The target is a 4Fe-4S Mo/W bis-MGD-type domain-containing protein from Coriobacteriaceae, or possibly one domain of it: MADTQALQFHCTTCPSECLLDVVIEKDGDVTRVLSVHGNRCQRGAAFAEQETTCPMRILATTVPVTGGDQPLLPVRTKEAIPRALHMQAMELLRATQAVAPVRMGDVVVPDILDSGVDVVASLDIDCER

The starting design is a 63-residue minibinder: RRHRVRRAVREALREAERRTSSPKVKRFVRKLINVVLDLLEKGGISPEEAVENLRMFTEEALQ

The site centers on target strands bearing Ala60, Thr61, Thr62, Leu72, Pro74 and Arg76. Loops contribute Arg57, Ile58, Asp69, Gln70, Ser122 and Leu123, while Met90 and Arg94 are helical. The binder meets this surface mainly with its second and third helices and the loop between them.

All structures here are computed rather than measured, and each effect on binding is a judgment drawn from how a structure prediction model rates the interface. Every mutant is made from, and compared with, the best design so far, called the incumbent.

What does H3E/F57Y do to the starting design? It is predicted to be very harmful. Binder His3, in helix 1, has no lasting contact with the target, whereas Phe57, in helix 3, lies against target Ala60, Thr61 and Thr62. The mutant cannot be placed reliably on the target, and the effect of the new charge cannot be separated from that of the new hydroxyl.

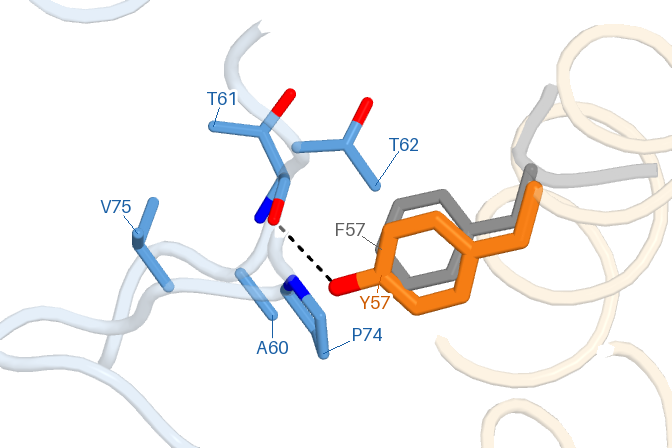
F57Y is shown with target Ala60, Thr61, Thr62 and Pro74, with the old side chain gray, the new one orange and the target's residues blue. Only one of the repeated predictions is pictured each time, with dashes for its possible hydrogen bonds; the description keeps to bonds found in a majority of the models.

How does E49Y fare? Predicted affinity is far lower. Glu49, in binder helix 3, rests against target Arg57 and forms salt bridges with it and target Arg83. With tyrosine there, the binding arrangement becomes uncertain. A bulky aromatic ring may be a poor fit for this polar edge of the site.

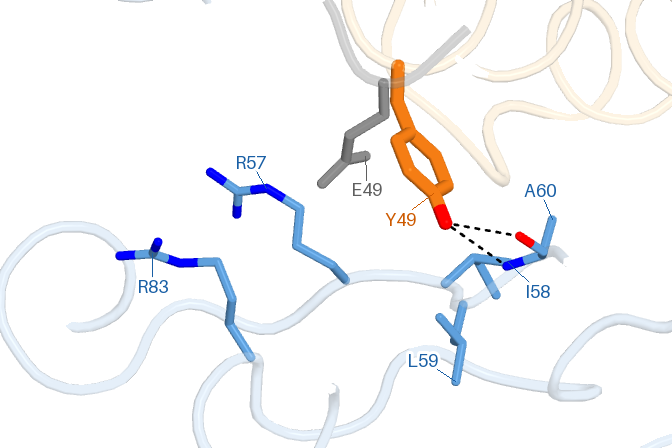
E49Y is shown beside target Arg57, Ile58 and Arg83.

What follows from I45V/E60S? The pair is predicted to impair binding severely. In the incumbent, loop residue Ile45 meets target Ile58, and Glu60 of helix 3 hydrogen-bonds to target Thr62. Both replacements are shorter and might fall short of these partners, but the mutant gives no dependable complex in which to check.

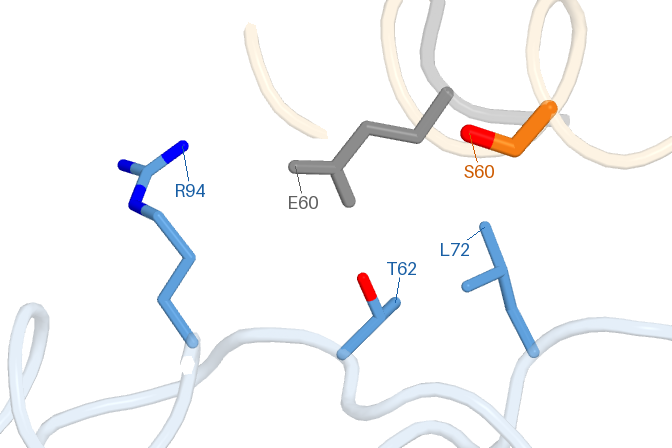
E60S appears with target Thr62, Leu72 and Arg94.

What happens when helix 2 takes K24V/L39Q? The predicted effect is strongly negative. Binder Lys24 donates a hydrogen bond to the backbone of target Asp69, and binder Leu39 leans on target Arg76. Valine's side chain cannot make that bond, and glutamine puts an amide where there was only hydrocarbon. Either could matter, as the mutant's placement is unresolved.

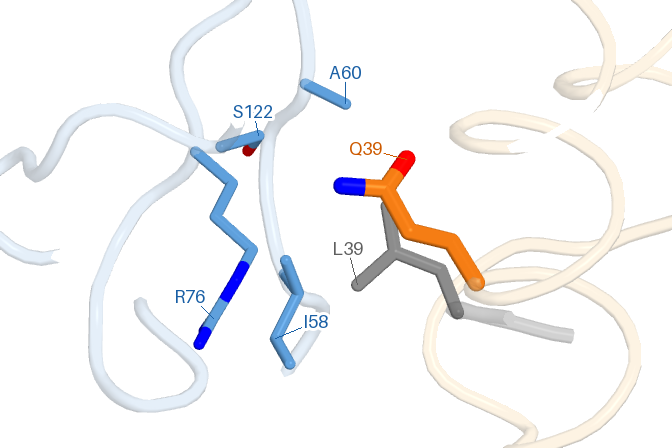
L39Q is drawn among target Ile58, Ala60, Arg76 and Ser122.

How does E49Q/F57Y compare with the incumbent? It is computed to be highly unfavorable. Binder position 49 loses the charge that pairs with target Arg57 and Arg83, the binder ring over target Ala60 to Thr62 gains a hydroxyl, and no trustworthy complex emerges. F57Y has now appeared in two poor mutants, which casts suspicion on it without isolating it.

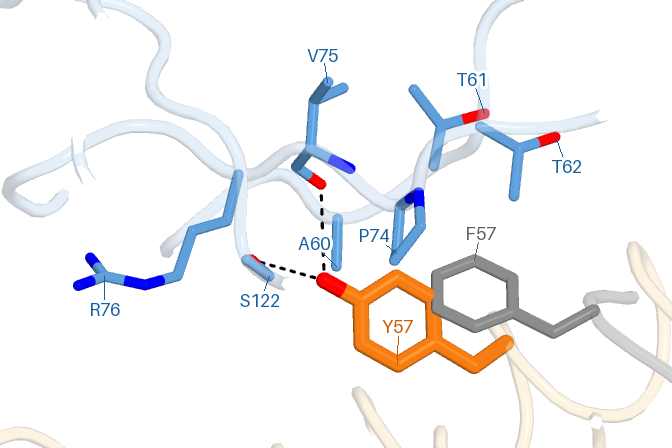
F57Y is shown near target Ala60, Thr61, Thr62, Pro74 and Arg76.

What is the effect of R1D/L39M? Predicted affinity is much lower. At the binder's N-terminus, Arg1 touches target His10, while Asp1 finds no regular partner. Binder Met39 keeps leucine's contact with target Arg76 and also reaches target Ala60. The contacts point toward the charge reversal at position 1 as the cost, though this is only an inference.

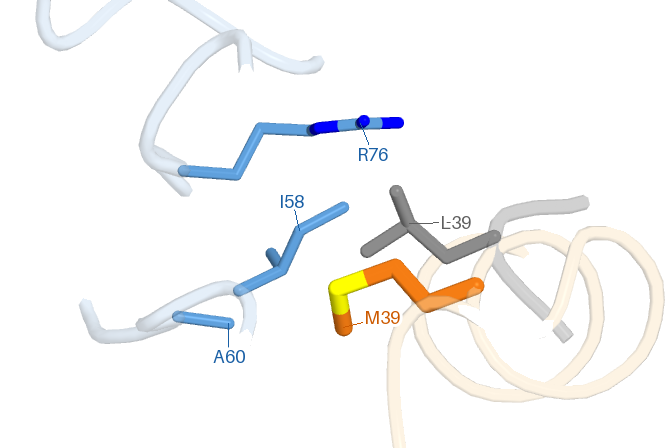
L39M is shown with target Ile58, Ala60 and Arg76.

Does E49D/N53H help or hurt? This helix 3 pair is predicted to be harmful. Binder Asp49 keeps the charge but only grazes target Arg57, and both salt bridges disappear. Binder His53 sits more fully against target Ala60 than Asn53 does, while binder Met56 loses touch with target Thr61. The shorter acid plausibly lacks reach, although histidine may share the blame.

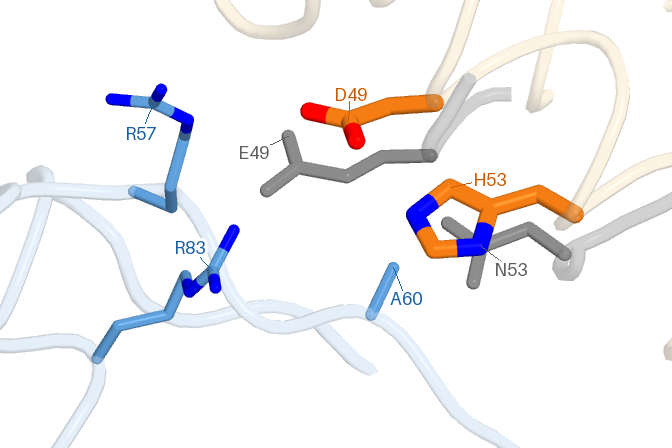
E49D and N53H are drawn with target Arg57, Ala60 and Arg83.

What comes of I45W/A61M? The predicted effect is large and negative. Binder Ile45 lies against target Ile58, and Ala61, in binder helix 3, just brushes target Leu72. Both changes add bulk and could crowd the interface, but the mutant's position on the target is too uncertain to show a specific clash.

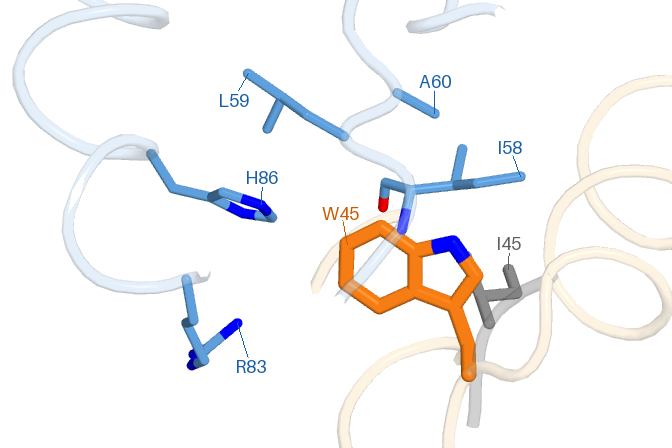
I45W, laid onto the earlier design's pose, is shown with target Ile58, Leu59, Ala60, Arg83 and His86.

How does the binder respond to K24R/L39M? The changes are predicted to impair binding greatly. At stake are binder Lys24's hydrogen bond to target Asp69 and binder Leu39's contact with target Arg76. Arginine keeps the positive charge and methionine stays nonpolar, yet the mutant has no reliable placement, so contacts cannot explain the drop.

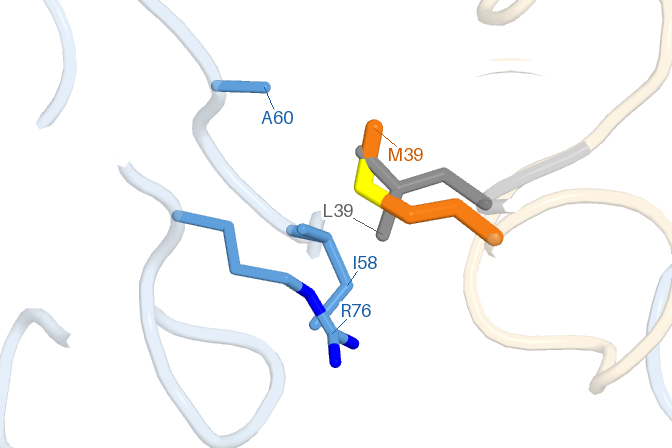
L39M appears beside target Ile58, Ala60 and Arg76.

What does G44E/E60D do? It is predicted to improve binding and becomes the incumbent. In the binder loop, Gly44's backbone hydrogen bond with target Ile58 gives way to a salt bridge from Glu44 to target Arg76. Binder Asp60 keeps the hydrogen bond to target Thr62, while binder Glu49 stops resting against target Arg57 but still pairs with its charge. An added acid plausibly suits this arginine-bearing surface, though neither change is tested alone.

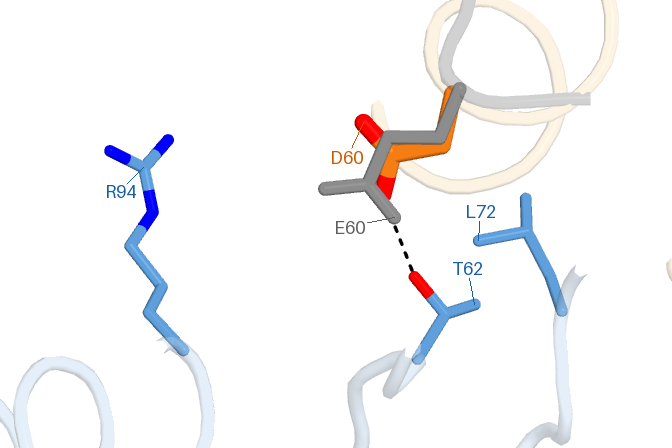
E60D is shown with target Thr62, Leu72 and Arg94.

Where does L32K/N53V stand against this incumbent? Its predicted affinity is far lower. Leu32, in binder helix 2, covers target Pro74, and binder position 53 lies near target Ala60. The mutant yields no credible complex. A charged lysine against proline's nonpolar ring is a likely liability, but valine, which is less suited to helices than most nonpolar residues, may also contribute.

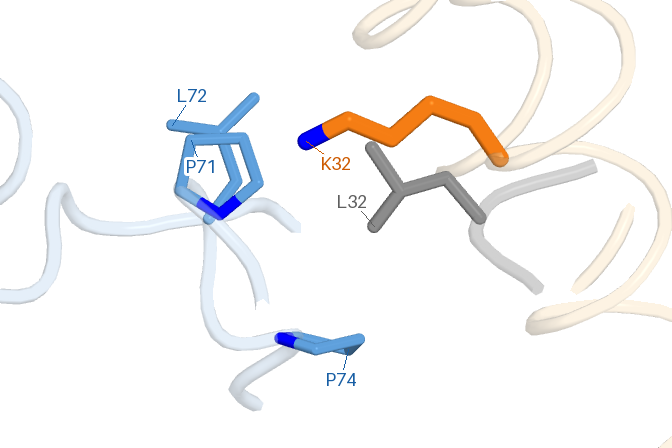
L32K is drawn with target Pro71, Leu72 and Pro74.

What about L39M by itself? It is computed to be favorable and is carried forward. Binder Met39 settles against target Ala60 in place of leucine's contact with target Arg76, and binder Val35 loses its contact with target Pro74. The longer, flexible side chain may fit the strand surface better. The earlier losses with L39M may therefore stem from R1D and K24R, although those mutants also lack G44E/E60D.

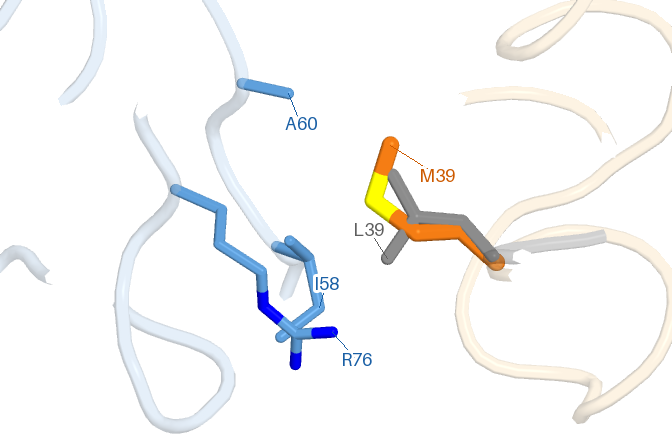
L39M is drawn among target Ile58, Ala60 and Arg76.

How does E49A/F57Y turn out? The predicted effect is negative. Binder Ala49 gives up the salt bridge to target Arg57 and holds on to nothing else. Binder Tyr57 keeps phenylalanine's contacts, adds target Pro74 and hydrogen-bonds to the backbone of target Thr61, while binder Met39 gains target Arg76. The loss at position 49 may outweigh these additions, or burying the hydroxyl may carry its own cost.

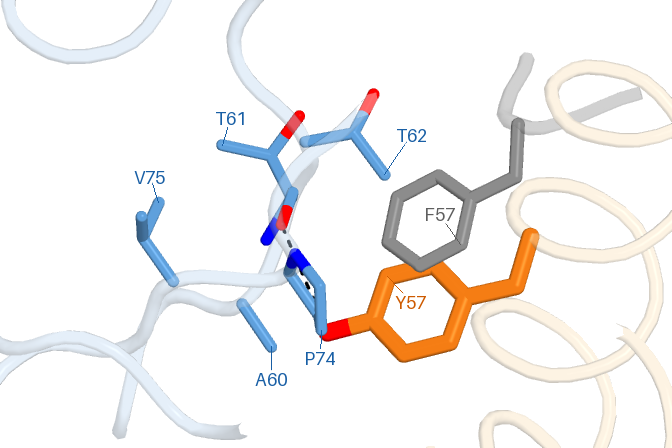
F57Y appears with target Ala60, Thr61, Thr62 and Pro74.

What does E49Q do alone? It is predicted to be harmless but no real gain, so the incumbent keeps Glu49. Binder Gln49 trades the salt bridge with target Arg57 for a hydrogen bond to the backbone of target Ile58. Binder Val35 regains target Pro74, and binder Asn53 bonds to the backbone of target Ala60. Length and polarity seem to matter more here than charge, which also makes F57Y the likelier problem in E49Q/F57Y, albeit on a different background.

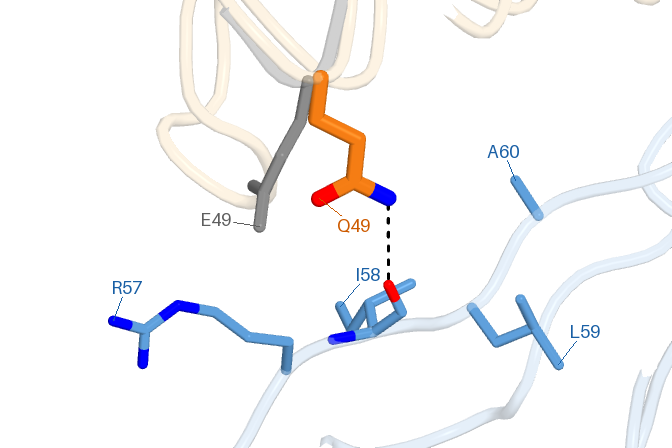
E49Q is shown beside target Arg57, Ile58, Leu59 and Ala60.

What is the result of D60S? Predicted affinity is lower. Binder Asp60 hydrogen-bonds to target Thr62, whereas Ser60 makes only glancing contact with target Thr62 and Leu72. Serine can form hydrogen bonds, but its small, neutral side chain apparently cannot stand in for a carboxylate here.

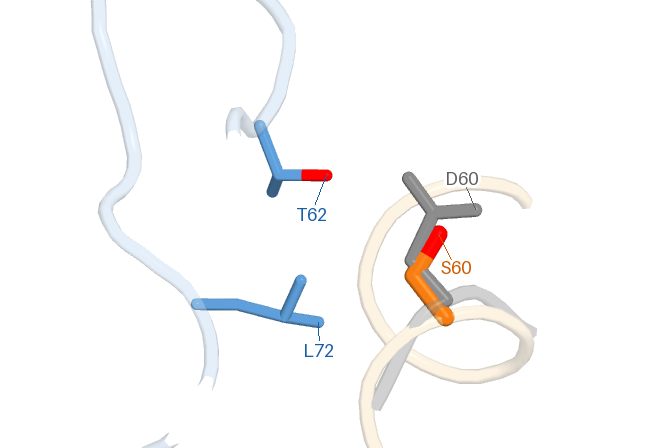
D60S is drawn with target Thr62 and Leu72.

How does K24L fare? It is computed to be unfavorable. Binder Lys24 lies along target Asp69 and bonds to its backbone, while Leu24 merely skims target Gln70. Leucine has no side-chain donor to offer this target loop, which probably accounts for the loss.

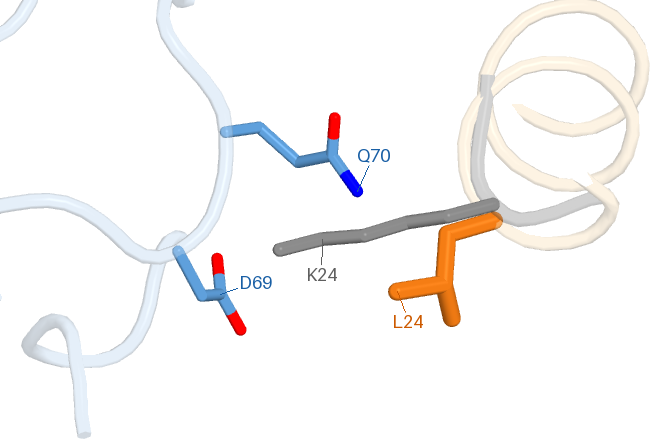
K24L appears beside target Asp69 and Gln70.

What happens with R1S/L54I? The pair is predicted to be helpful, and both changes are kept. Neither binder position 1 nor position 54, in helix 3, contacts the target consistently in the incumbent or the mutant. Elsewhere, binder Val35 recovers target Pro74 and binder Lys31 leaves target Leu123. The contacts do not explain the gain, which may reflect a small shift in how the helices sit.

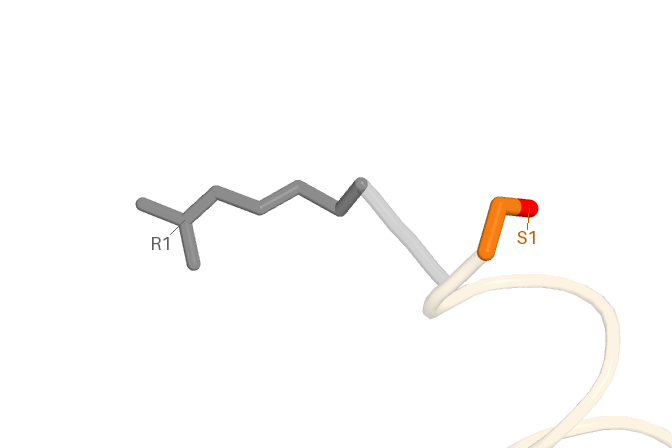
R1S is shown with the old binder laid onto the new pose and no target residue near enough to draw.

The best design overall carries R1S/L39M/G44E/L54I/E60D, with a confidently modelled interface and far higher predicted affinity than the start: SRHRVRRAVREALREAERRTSSPKVKRFVRKLINVVLDMLEKGEISPEEAVENIRMFTEDALQ

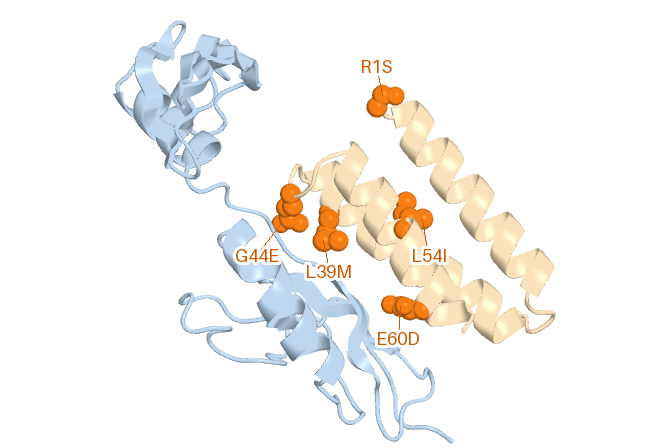
The whole final complex is shown with the target pale blue, the binder pale orange and the side chains that differ from the start as orange spheres.

Against this target, the predictions favor a nonpolar center. From binder helix 2, Phe28 covers target Gln70 and Leu72, Leu32 and Val35 meet target Pro74, and a flexible Met39 spans target Ala60 and Arg76. From helix 3, Met56 meets target Thr61, and Phe57 lies across target Ala60 to Thr62 and Pro74.

Around that center, they favor polar side chains of suitable reach. The binder does best with lysine at 24 for the backbone of target Asp69, and glutamate or glutamine at 49 for target Arg57 or Ile58. Binder Glu44 and Asp60 are favored as a pair, the first bridging to target Arg76 and the second bonding to target Thr62 and, in the final model, forming a salt bridge with target Arg94.

Single changes argue against leucine at binder position 24, tyrosine at 49 and serine at 60. Less certainly, because they appear only in pairs, the predictions also discourage valine or arginine at 24, lysine at 32, glutamine at 39, resizing Ile45, shortening residue 49 and adding a hydroxyl to Phe57.